# Tuning a minibinder along a strand of a bacterial thioesterase

A phenylalanine sat at the heart of this site on a thioesterase from Gammaproteobacteria, offering its backbone for strand pairing and its ring for hydrophobic packing. Every structure and outcome described here was computed, and none was checked in the lab.

Target sequence: MSLKDAGQIETVIRRNVGSPGQPAFRVLAVGSAHADICLPYDEGMTRLGDTISGPVLMTAADAAMYAAIIAHVPDGEYAVTSHFNIDFLRRPKAADVLARATLLRVGRRTVTCRVELFSQDFDTLVAHVTGAYARMNTATSGTV

Starting 63-residue minibinder: SRIEPMPVTINITFDPDASAEELKERAESYAKALVSSYKRAKLVSAEPDASGRTVTVAGLYSV

Structure prediction before any mutation:
């Protein structure tokens, strides 16, 4: 089943990456091979100097890649992160975190993505991510 | 038969504002936060590069 509705994808993400009461990601858009998400600001997201902490940025990027993957890749909800490269580029203000994930390649075993992370709006780039998800084989285990 | 452990690699490049040793500790903490949401990976090593700005953190999924 192809999930193209941002609301449906948002529901799947909230079910699979959090529990009731967890901070909620919002899916802003799902287009051809990409997804835009927002992590609304909460003061618990900041660290020293009133900037968004690195772990929060990394989690937002991972959620954005996941959203793009479940929207476009069969059985994408079972894929797991195998590679994650992040460059922290600017200090992110205490504001909403926006993530734009783009699928670069959907291979048999691997999905390769990039994520652009922004502070407040899609103008100020604060981090850049390249990542890969390993697609899980849902068949019984074979010979190694 | 058992599923073999699968590797995960996390590379973090910082804007330089701290020593390589401090960045190594920070990278370990960041990588742990990321993989703990899945509770399936253990971190094995963290190695700064020659510049001291990029730390490679290696882990293995136990499943």
């Amino acid at each position: 089943m192809s999930l193209k509705d941002a609301g449906q994808i948002e529901t799947v993400i909230r079910r699979n990456v959090g529990s009731p009461g967890q901070p909620a990601f919002r899916v802003l858009a799902v287009g051809s091979a990409h997804a835009d998400i927002c992590l609304p600001y909460d003061e618990g997201m900041t660290r020293l100097g009133d900037t968004i902490s690195g772990p929060v940025l990394m989690t937002a990027a991972d959620a954005a890649m996941y959203a793009a993957i479940i929207a476009h890749v069969p059985d994408g909800e079972y894929a797991v992160t195998s590679h994650f490269n992040i460059d922290f580029l600017r200090r992110p203000k205490a504001a909403d975190v926006l993530a734009r994930a783009t699928l670069l390649r959907v291979g048999r075993r691997t999905v390769t993505c990039r994520v652009e992370l922004f502070s407040q709006d899609f103008d100020t780039l604060v981090a850049h991510v390249t990542g890969a998800y390993a697609r899980m084989n849902t068949a019984t285990s074979g010979t190694v | 038969s058992r599923i073999e452990p699968m590797p995960v690699t996390i590379n973090i490049t910082f804007d330089p504002d701290a020593s390589a040793e401090e960045l190594k500790e920070r990278a370990e903490s960041y990588a742990k936060a990321l993989v703990s949401s899945y509770k399936r990976a253990k971190l094995v090593s963290a190695e700064p590069d020659a510049s001291g700005r990029t730390v490679t953190v290696a882990g293995l999924y136990s499943v």

The binder's first strand and the following loop paired with the target backbone from Ser82 through that phenylalanine, Phe84, to Phe88. Its first helix lay against the target helix carrying Gly54, Pro55, Met58 and Asp62. Each mutant was made from and compared with the current lead, initially this starting design.

## Leu34 to Ala and Tyr61 to Arg

Leu34, on the binder helix, touched target Met58, Asp62 and Phe84. Tyr61, on the third strand, lay against target Val80 and Thr81 and hydrogen-bonded to the latter's backbone. Replacing them with Ala and Arg was predicted to weaken binding. Ala34 reached only Met58, and Arg61 merely grazed the tyrosine's partners. Lost packing probably mattered, though either substitution could have been responsible.

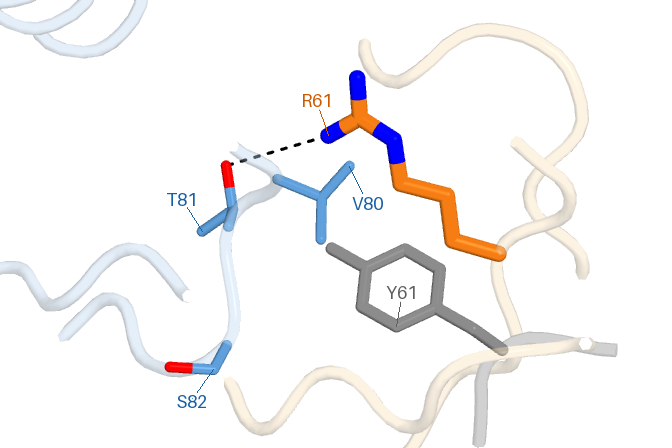
Tyr61 to Arg near target Val80, Thr81 and Ser82, with the old side chain gray, the new one orange and target residues blue. Here and below, any dashes link polar atoms that lie close in one sampled model; the description keeps to bonds found in a majority of the models.

## Ile12 to Arg

Binder Ile12, on the first strand, nestled among target Met58, Ile86 and Phe88. With Arg there, predicted binding was far weaker. The model could not place the mutant with confidence, plausibly because this greasy patch offered nothing to compensate a buried charge.

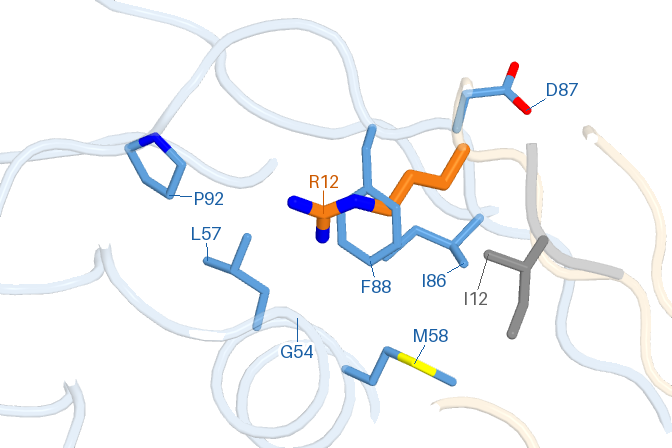
Ile12 to Arg, laid onto the earlier pose, among target residues including Met58, Ile86 and Phe88.

## Thr13 to Met

Just past the first strand, binder Thr13 paired with the backbone of target Ile86 and Phe88 and hydrogen-bonded to Asp87. The Met mutant ranked worse. It retained the backbone pairing and still touched Asp87 but lost that hydrogen bond, suggesting that the carboxylate favored a polar neighbor.

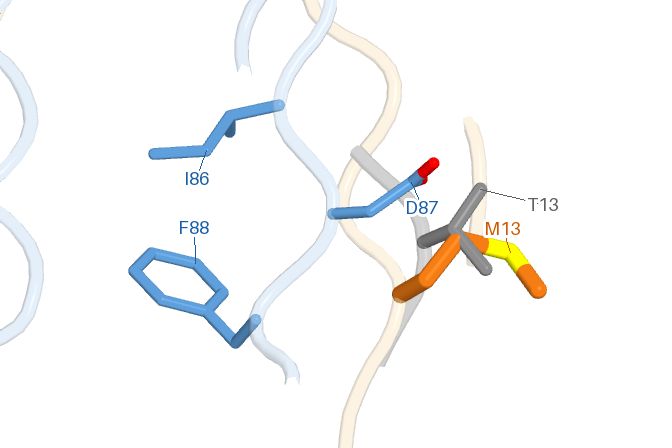
Thr13 to Met beside target Ile86, Asp87 and Phe88.

## Ile10 to Val

Ile10, midway along the binder's first strand, rested on target Phe84. Trimming it to Val was predicted to impair binding. Val still met Phe84, so the contacts did not explain the result, although a smaller side chain may have covered the ring less fully.

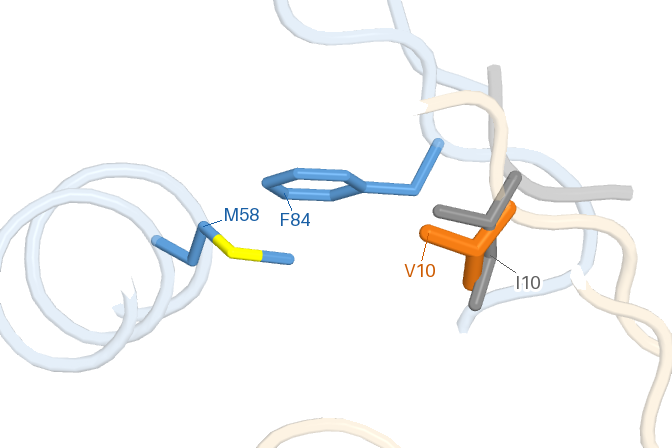
Ile10 to Val with target Met58 and Phe84.

## Asp17 to His and Ala33 to Leu

Binder loop residue Asp17 formed a salt bridge with target Arg91, while Ala33 on the helix touched target Pro55. With His and Leu in their places, the design was less likely to bind, by the model. No reliable pose emerged. Removing the charge or crowding the gap between the helices could each have contributed.

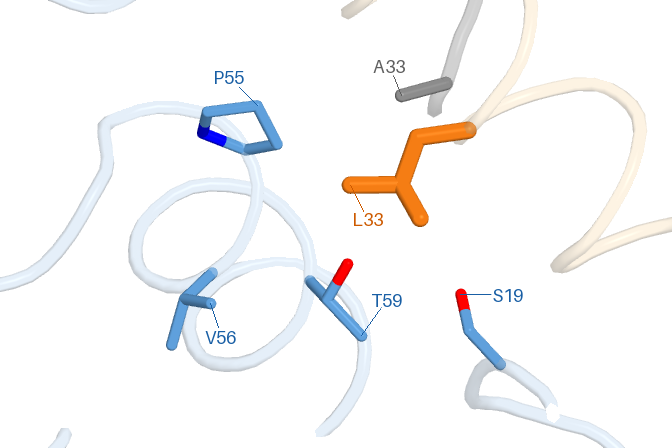
Ala33 to Leu near target Ser19, Pro55, Val56 and Thr59.

## Ser1 to Met

The binder's N-terminal Ser1 only brushed target Ser141. Changing it to Met left predicted binding essentially unchanged, and the starting design remained the current lead. Met1 found no lasting partner, as might be expected of a loose chain end.

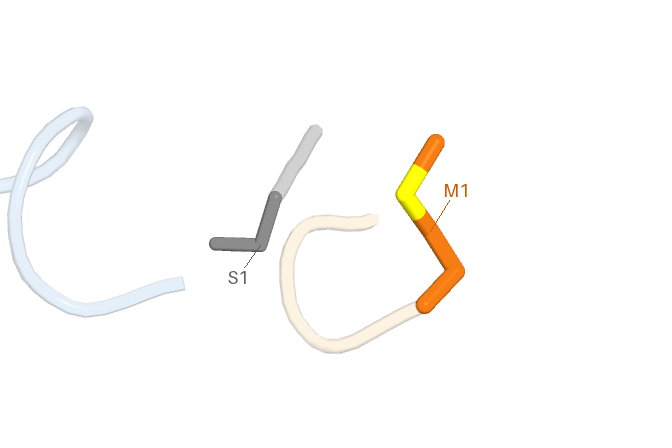
Ser1 to Met, with the old binder laid onto the new pose and no target residue close enough to draw.

## Val8 to Leu

On the binder's first strand, Val8 touched target Ser82. Leu was predicted to strengthen binding greatly, and this mutant became the current lead. Leu8 reached target Thr81 as well as Ser82. Binder Tyr38 also settled against target Asp62 and Thr81, hydrogen-bonding to the latter, while binder Met6 left target Met136. The longer side chain probably filled space that Val could not reach.

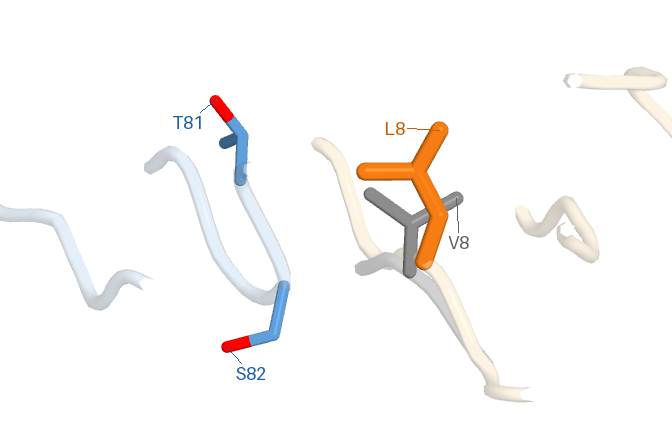
Val8 to Leu beside target Thr81 and Ser82.

## Thr9 to Asp

Next along the strand, binder Thr9 paired with the backbone of target Ser82 and Phe84 and leaned on His83. The Asp mutant ranked far worse. The pairing survived, but the His83 contact disappeared, as did a hydrogen bond from binder Asn11 to target Asn85. Asp favors strands less than the β-branched Thr does, which may have loosened this segment.

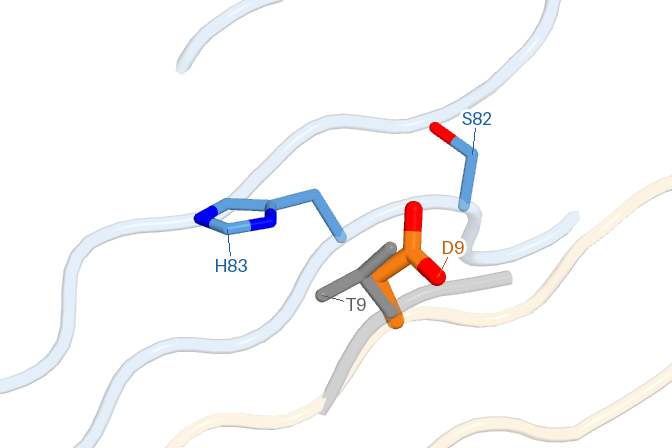
Thr9 to Asp beside target Ser82 and His83.

## Ala33 to Gly

The methyl group of binder Ala33 sat against target Pro55. Predicted binding was weaker with Gly, which only skimmed target Thr59. The substitution probably cost both a snug hydrophobic contact and some helix stability.

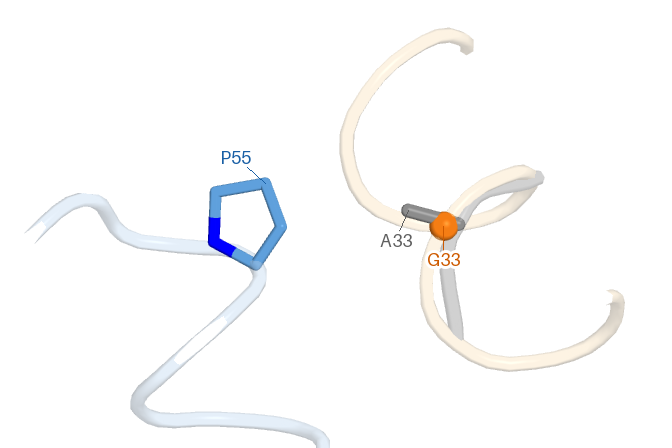
Ala33 to Gly next to target Pro55.

## Ser1 to Tyr and Thr13 to Leu

Binder Ser1 had no regular partner in the current lead, whereas Thr13 hydrogen-bonded to target Asp87 and the flanking backbone. Introducing Tyr and Leu made the design far less likely to bind, by the model, and its placement became uncertain. The earlier Met mutants pointed toward position 13, since Leu also lacks a side-chain donor, but neither substitution was tried alone.

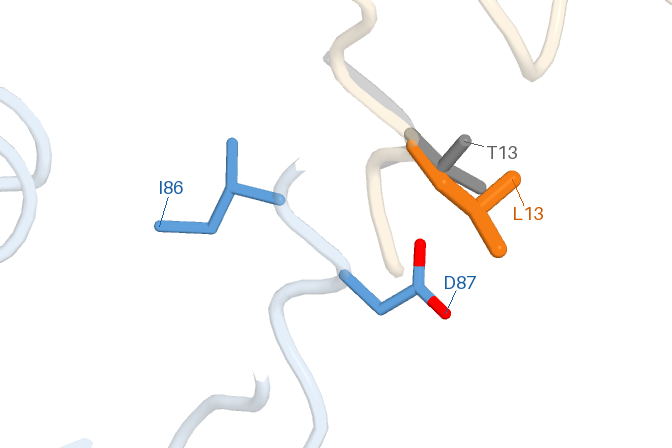
Thr13 to Leu near target Ile86 and Asp87.

## Asp15 to Lys

Asp15, in the loop after the binder's first strand, made only glancing contact with target Phe88. Lys was predicted to improve binding and was carried forward. It brushed target Phe88, Leu89, Arg90 and Arg91, and binder Met6 regained target Met136. These contacts offered no clear explanation, especially as the nearby arginines might have been expected to prefer Asp.

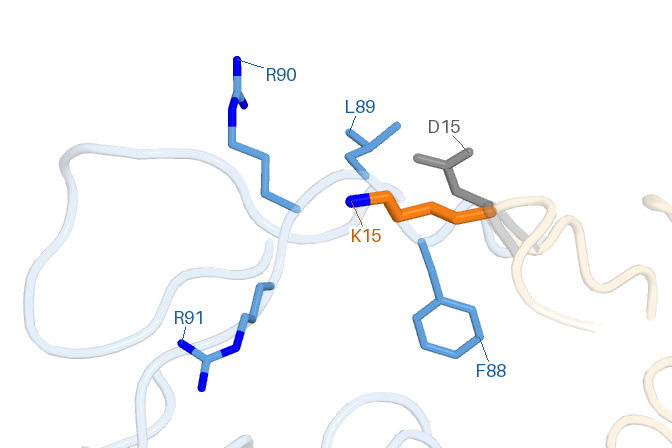
Asp15 to Lys near target Phe88, Leu89, Arg90 and Arg91.

## Pro7 to Val and Thr13 to Asn

Pro7, on the binder's first strand, scarcely reached target Ser82, while Thr13 still engaged target Ile86, Asp87 and Phe88. The mutant with Val and Asn ranked better and took over as the current lead.

Asn13 hydrogen-bonded to target Asn85 as well as Asp87 and the Ile86 backbone, though it gave up the pairing with Phe88. Val7 touched target Thr81 and Ser82 only lightly. Elsewhere, binder Arg2 and Ser37 gained hydrogen bonds to the backbone of target Asn137 and Gly18, respectively. The amide may have suited this polar patch, and Val generally fits strands better than Pro, but their contributions could not be separated.

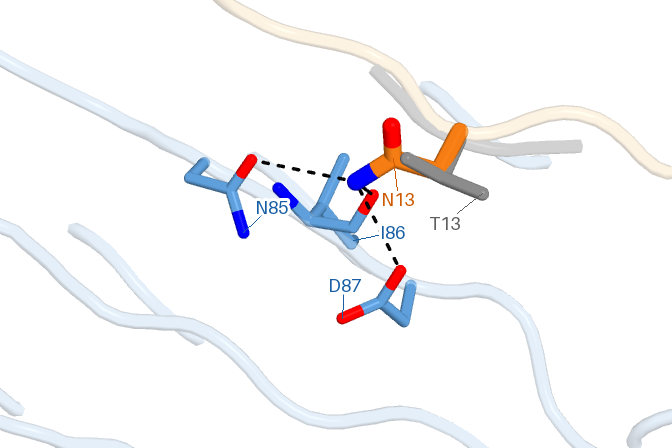
Thr13 to Asn beside target Asn85, Ile86 and Asp87.

## Asn13 to Ile and Tyr30 to Glu

Binder Asn13 held that polar network, and Tyr30 on the helix covered target Gly54, Pro55, Met58 and Phe88. Switching them to Ile and Glu was predicted to weaken binding sharply. Ile13 lost the hydrogen bonds to target Asn85 and Asp87, and Glu30 no longer reached Met58 or Phe88. Both may have been mismatched, with a hydrocarbon facing polar groups and a charge facing a hydrophobic surface.

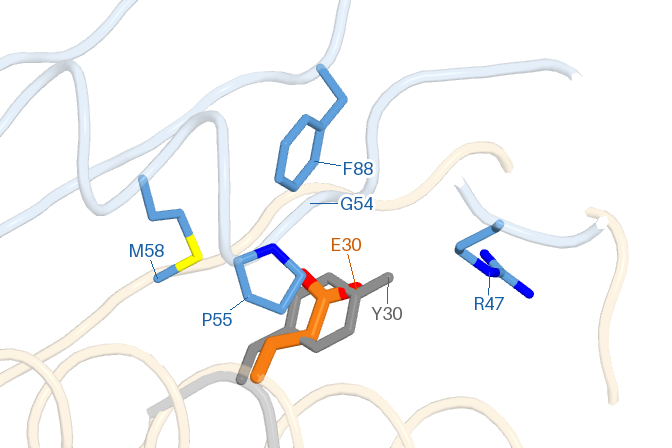
Tyr30 to Glu with target Arg47, Gly54, Pro55, Met58 and Phe88.

## Phe14 to Tyr and Ser37 to Arg

Binder loop residue Phe14 lay on target Phe88, and Ser37, at the end of the helix, shared a backbone hydrogen bond with target Gly18. With Tyr and Arg, predicted binding was much weaker. Tyr14 kept Phe88, but the binder shifted, and Arg37 traded Gly18 for target Val17 and a salt bridge to Asp62. The new ion pair apparently did not make up for the disturbed fit, though the added hydroxyl could also have mattered.

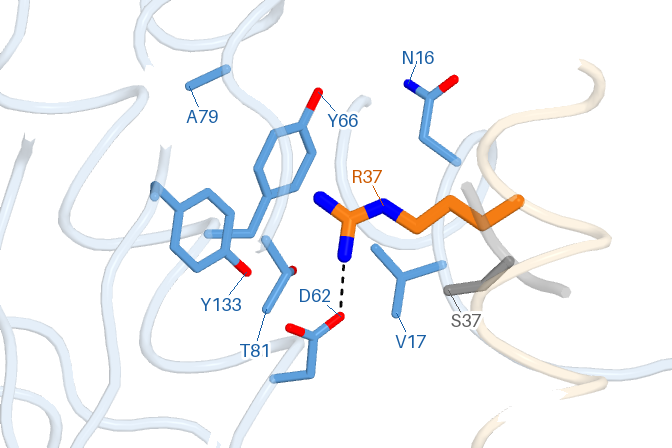
Ser37 to Arg, with the old binder laid onto the new pose, near target residues including Val17 and Asp62.

## Lys39 to Trp

In the loop after the binder helix, Lys39 ran along target Asn16, Val17 and Gly18 and hydrogen-bonded to the backbone of Arg14 and Asn16. The Trp mutant ranked far worse. The binder moved, and Trp39 engaged target Asp62, Thr81 and Phe84 instead. The bulky ring seemed to gain its contacts at the expense of the grip on the target loop.

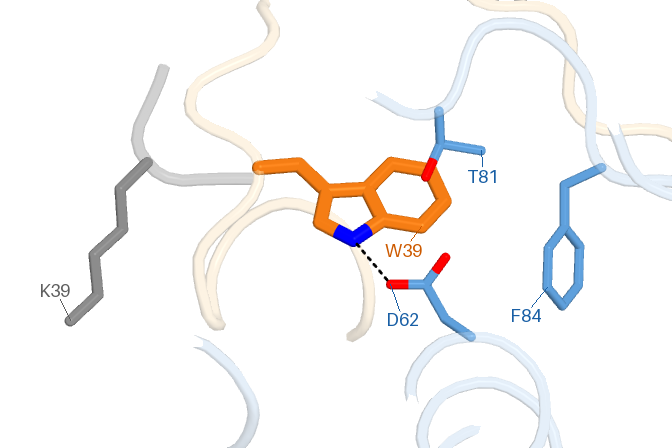
Lys39 to Trp near target Asp62, Thr81 and Phe84, with the old binder laid onto the new pose.

## Ser37 to Phe

Binder Ser37, tucked against target Gly18, was next changed on its own. Phe was predicted to impair binding. It touched target Val17, Gly18 and Thr59, but the backbone hydrogen bond to Gly18 was lost, along with that from binder Lys39 to target Arg14. The ring may have prevented a close approach to the loop.

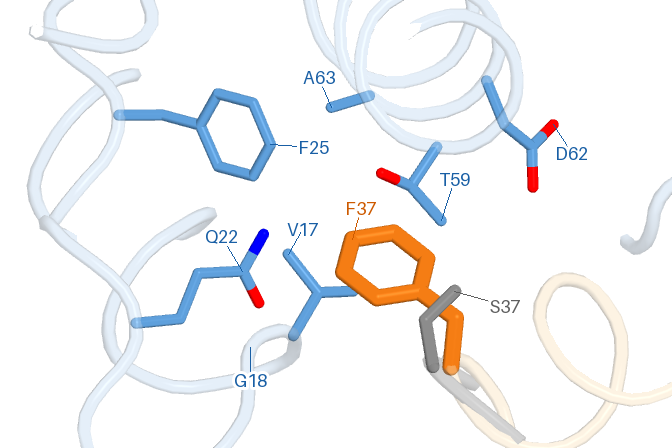
Ser37 to Phe among target residues including Val17, Gly18 and Thr59.

## Leu8 to Arg and Tyr30 to Leu

Binder Leu8 lay across target Thr81, Ser82 and His83, while Tyr30 spanned from the target helix to Phe88. By the model, the mutant with Arg and Leu was far less likely to bind. Its pose was too uncertain to interpret. A charge at one packing position and a shorter side chain at the other were both plausible causes.

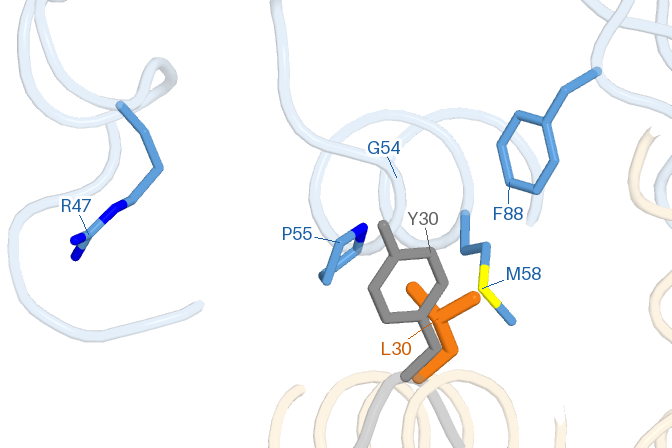
Tyr30 to Leu with target Arg47, Gly54, Pro55, Met58 and Phe88.

## Ser37 to Asp

This substitution put a carboxylate where binder Ser37 met target Gly18. Predicted binding was weaker, and Asp37 made no persistent contact with the target. Like Arg and Phe, it lost the Gly18 hydrogen bond, suggesting that a small, neutral residue fitted best.

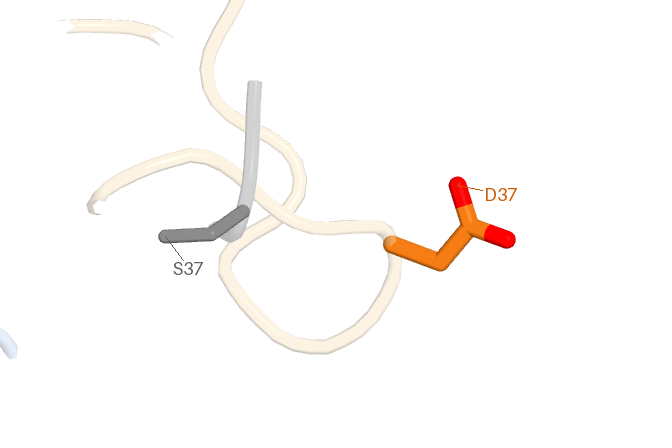
Ser37 to Asp, with the old binder laid onto the new pose and no target residue near enough to show.

## What the predictions favored

The best design carried Pro7 to Val, Val8 to Leu, Thr13 to Asn and Asp15 to Lys. It ranked far better than the start and had a confidently modelled interface.

Its sequence: SRIEPMVLTININFKPDASAEELKERAESYAKALVSSYKRAKLVSAEPDASGRTVTVAGLYSV

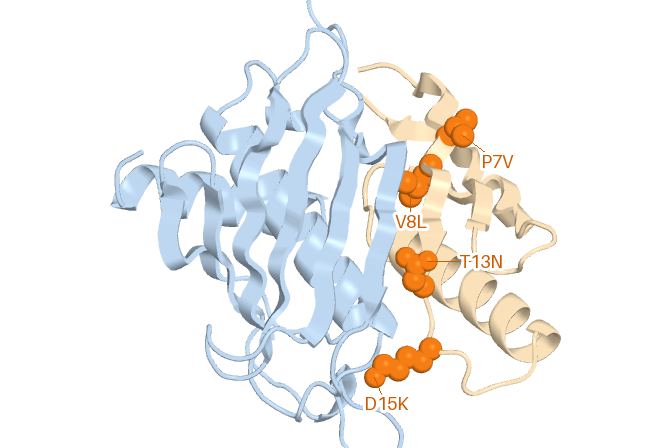
The whole complex, with the target pale blue, the binder pale orange and side chains that differ from the start as orange spheres.

The predictions favored a binder strand paired with the target backbone around Phe84, with side chains matched to each patch. That meant Leu at binder position 8, Thr at 9, and Ile at both 10 and 12 against the hydrophobic surface of target Met58, Phe84, Ile86 and Phe88. Binder position 13 did best with a hydrogen-bonding side chain, Thr or Asn, beside target Asp87. Lys was preferred to Asp at binder position 15, for unclear reasons.

On the binder helix, the favored designs kept Tyr30, Ala33 and Leu34 against the target helix, although the evidence for positions 30 and 34 came only from paired substitutions. A small Ser37 and a long, flexible Lys39 held the target loop around Gly18. The predictions argued against charges at packing positions, trimming fitted side chains, hydrophobic residues at position 13 and extra bulk beside that loop, even when the bulk brought new contacts.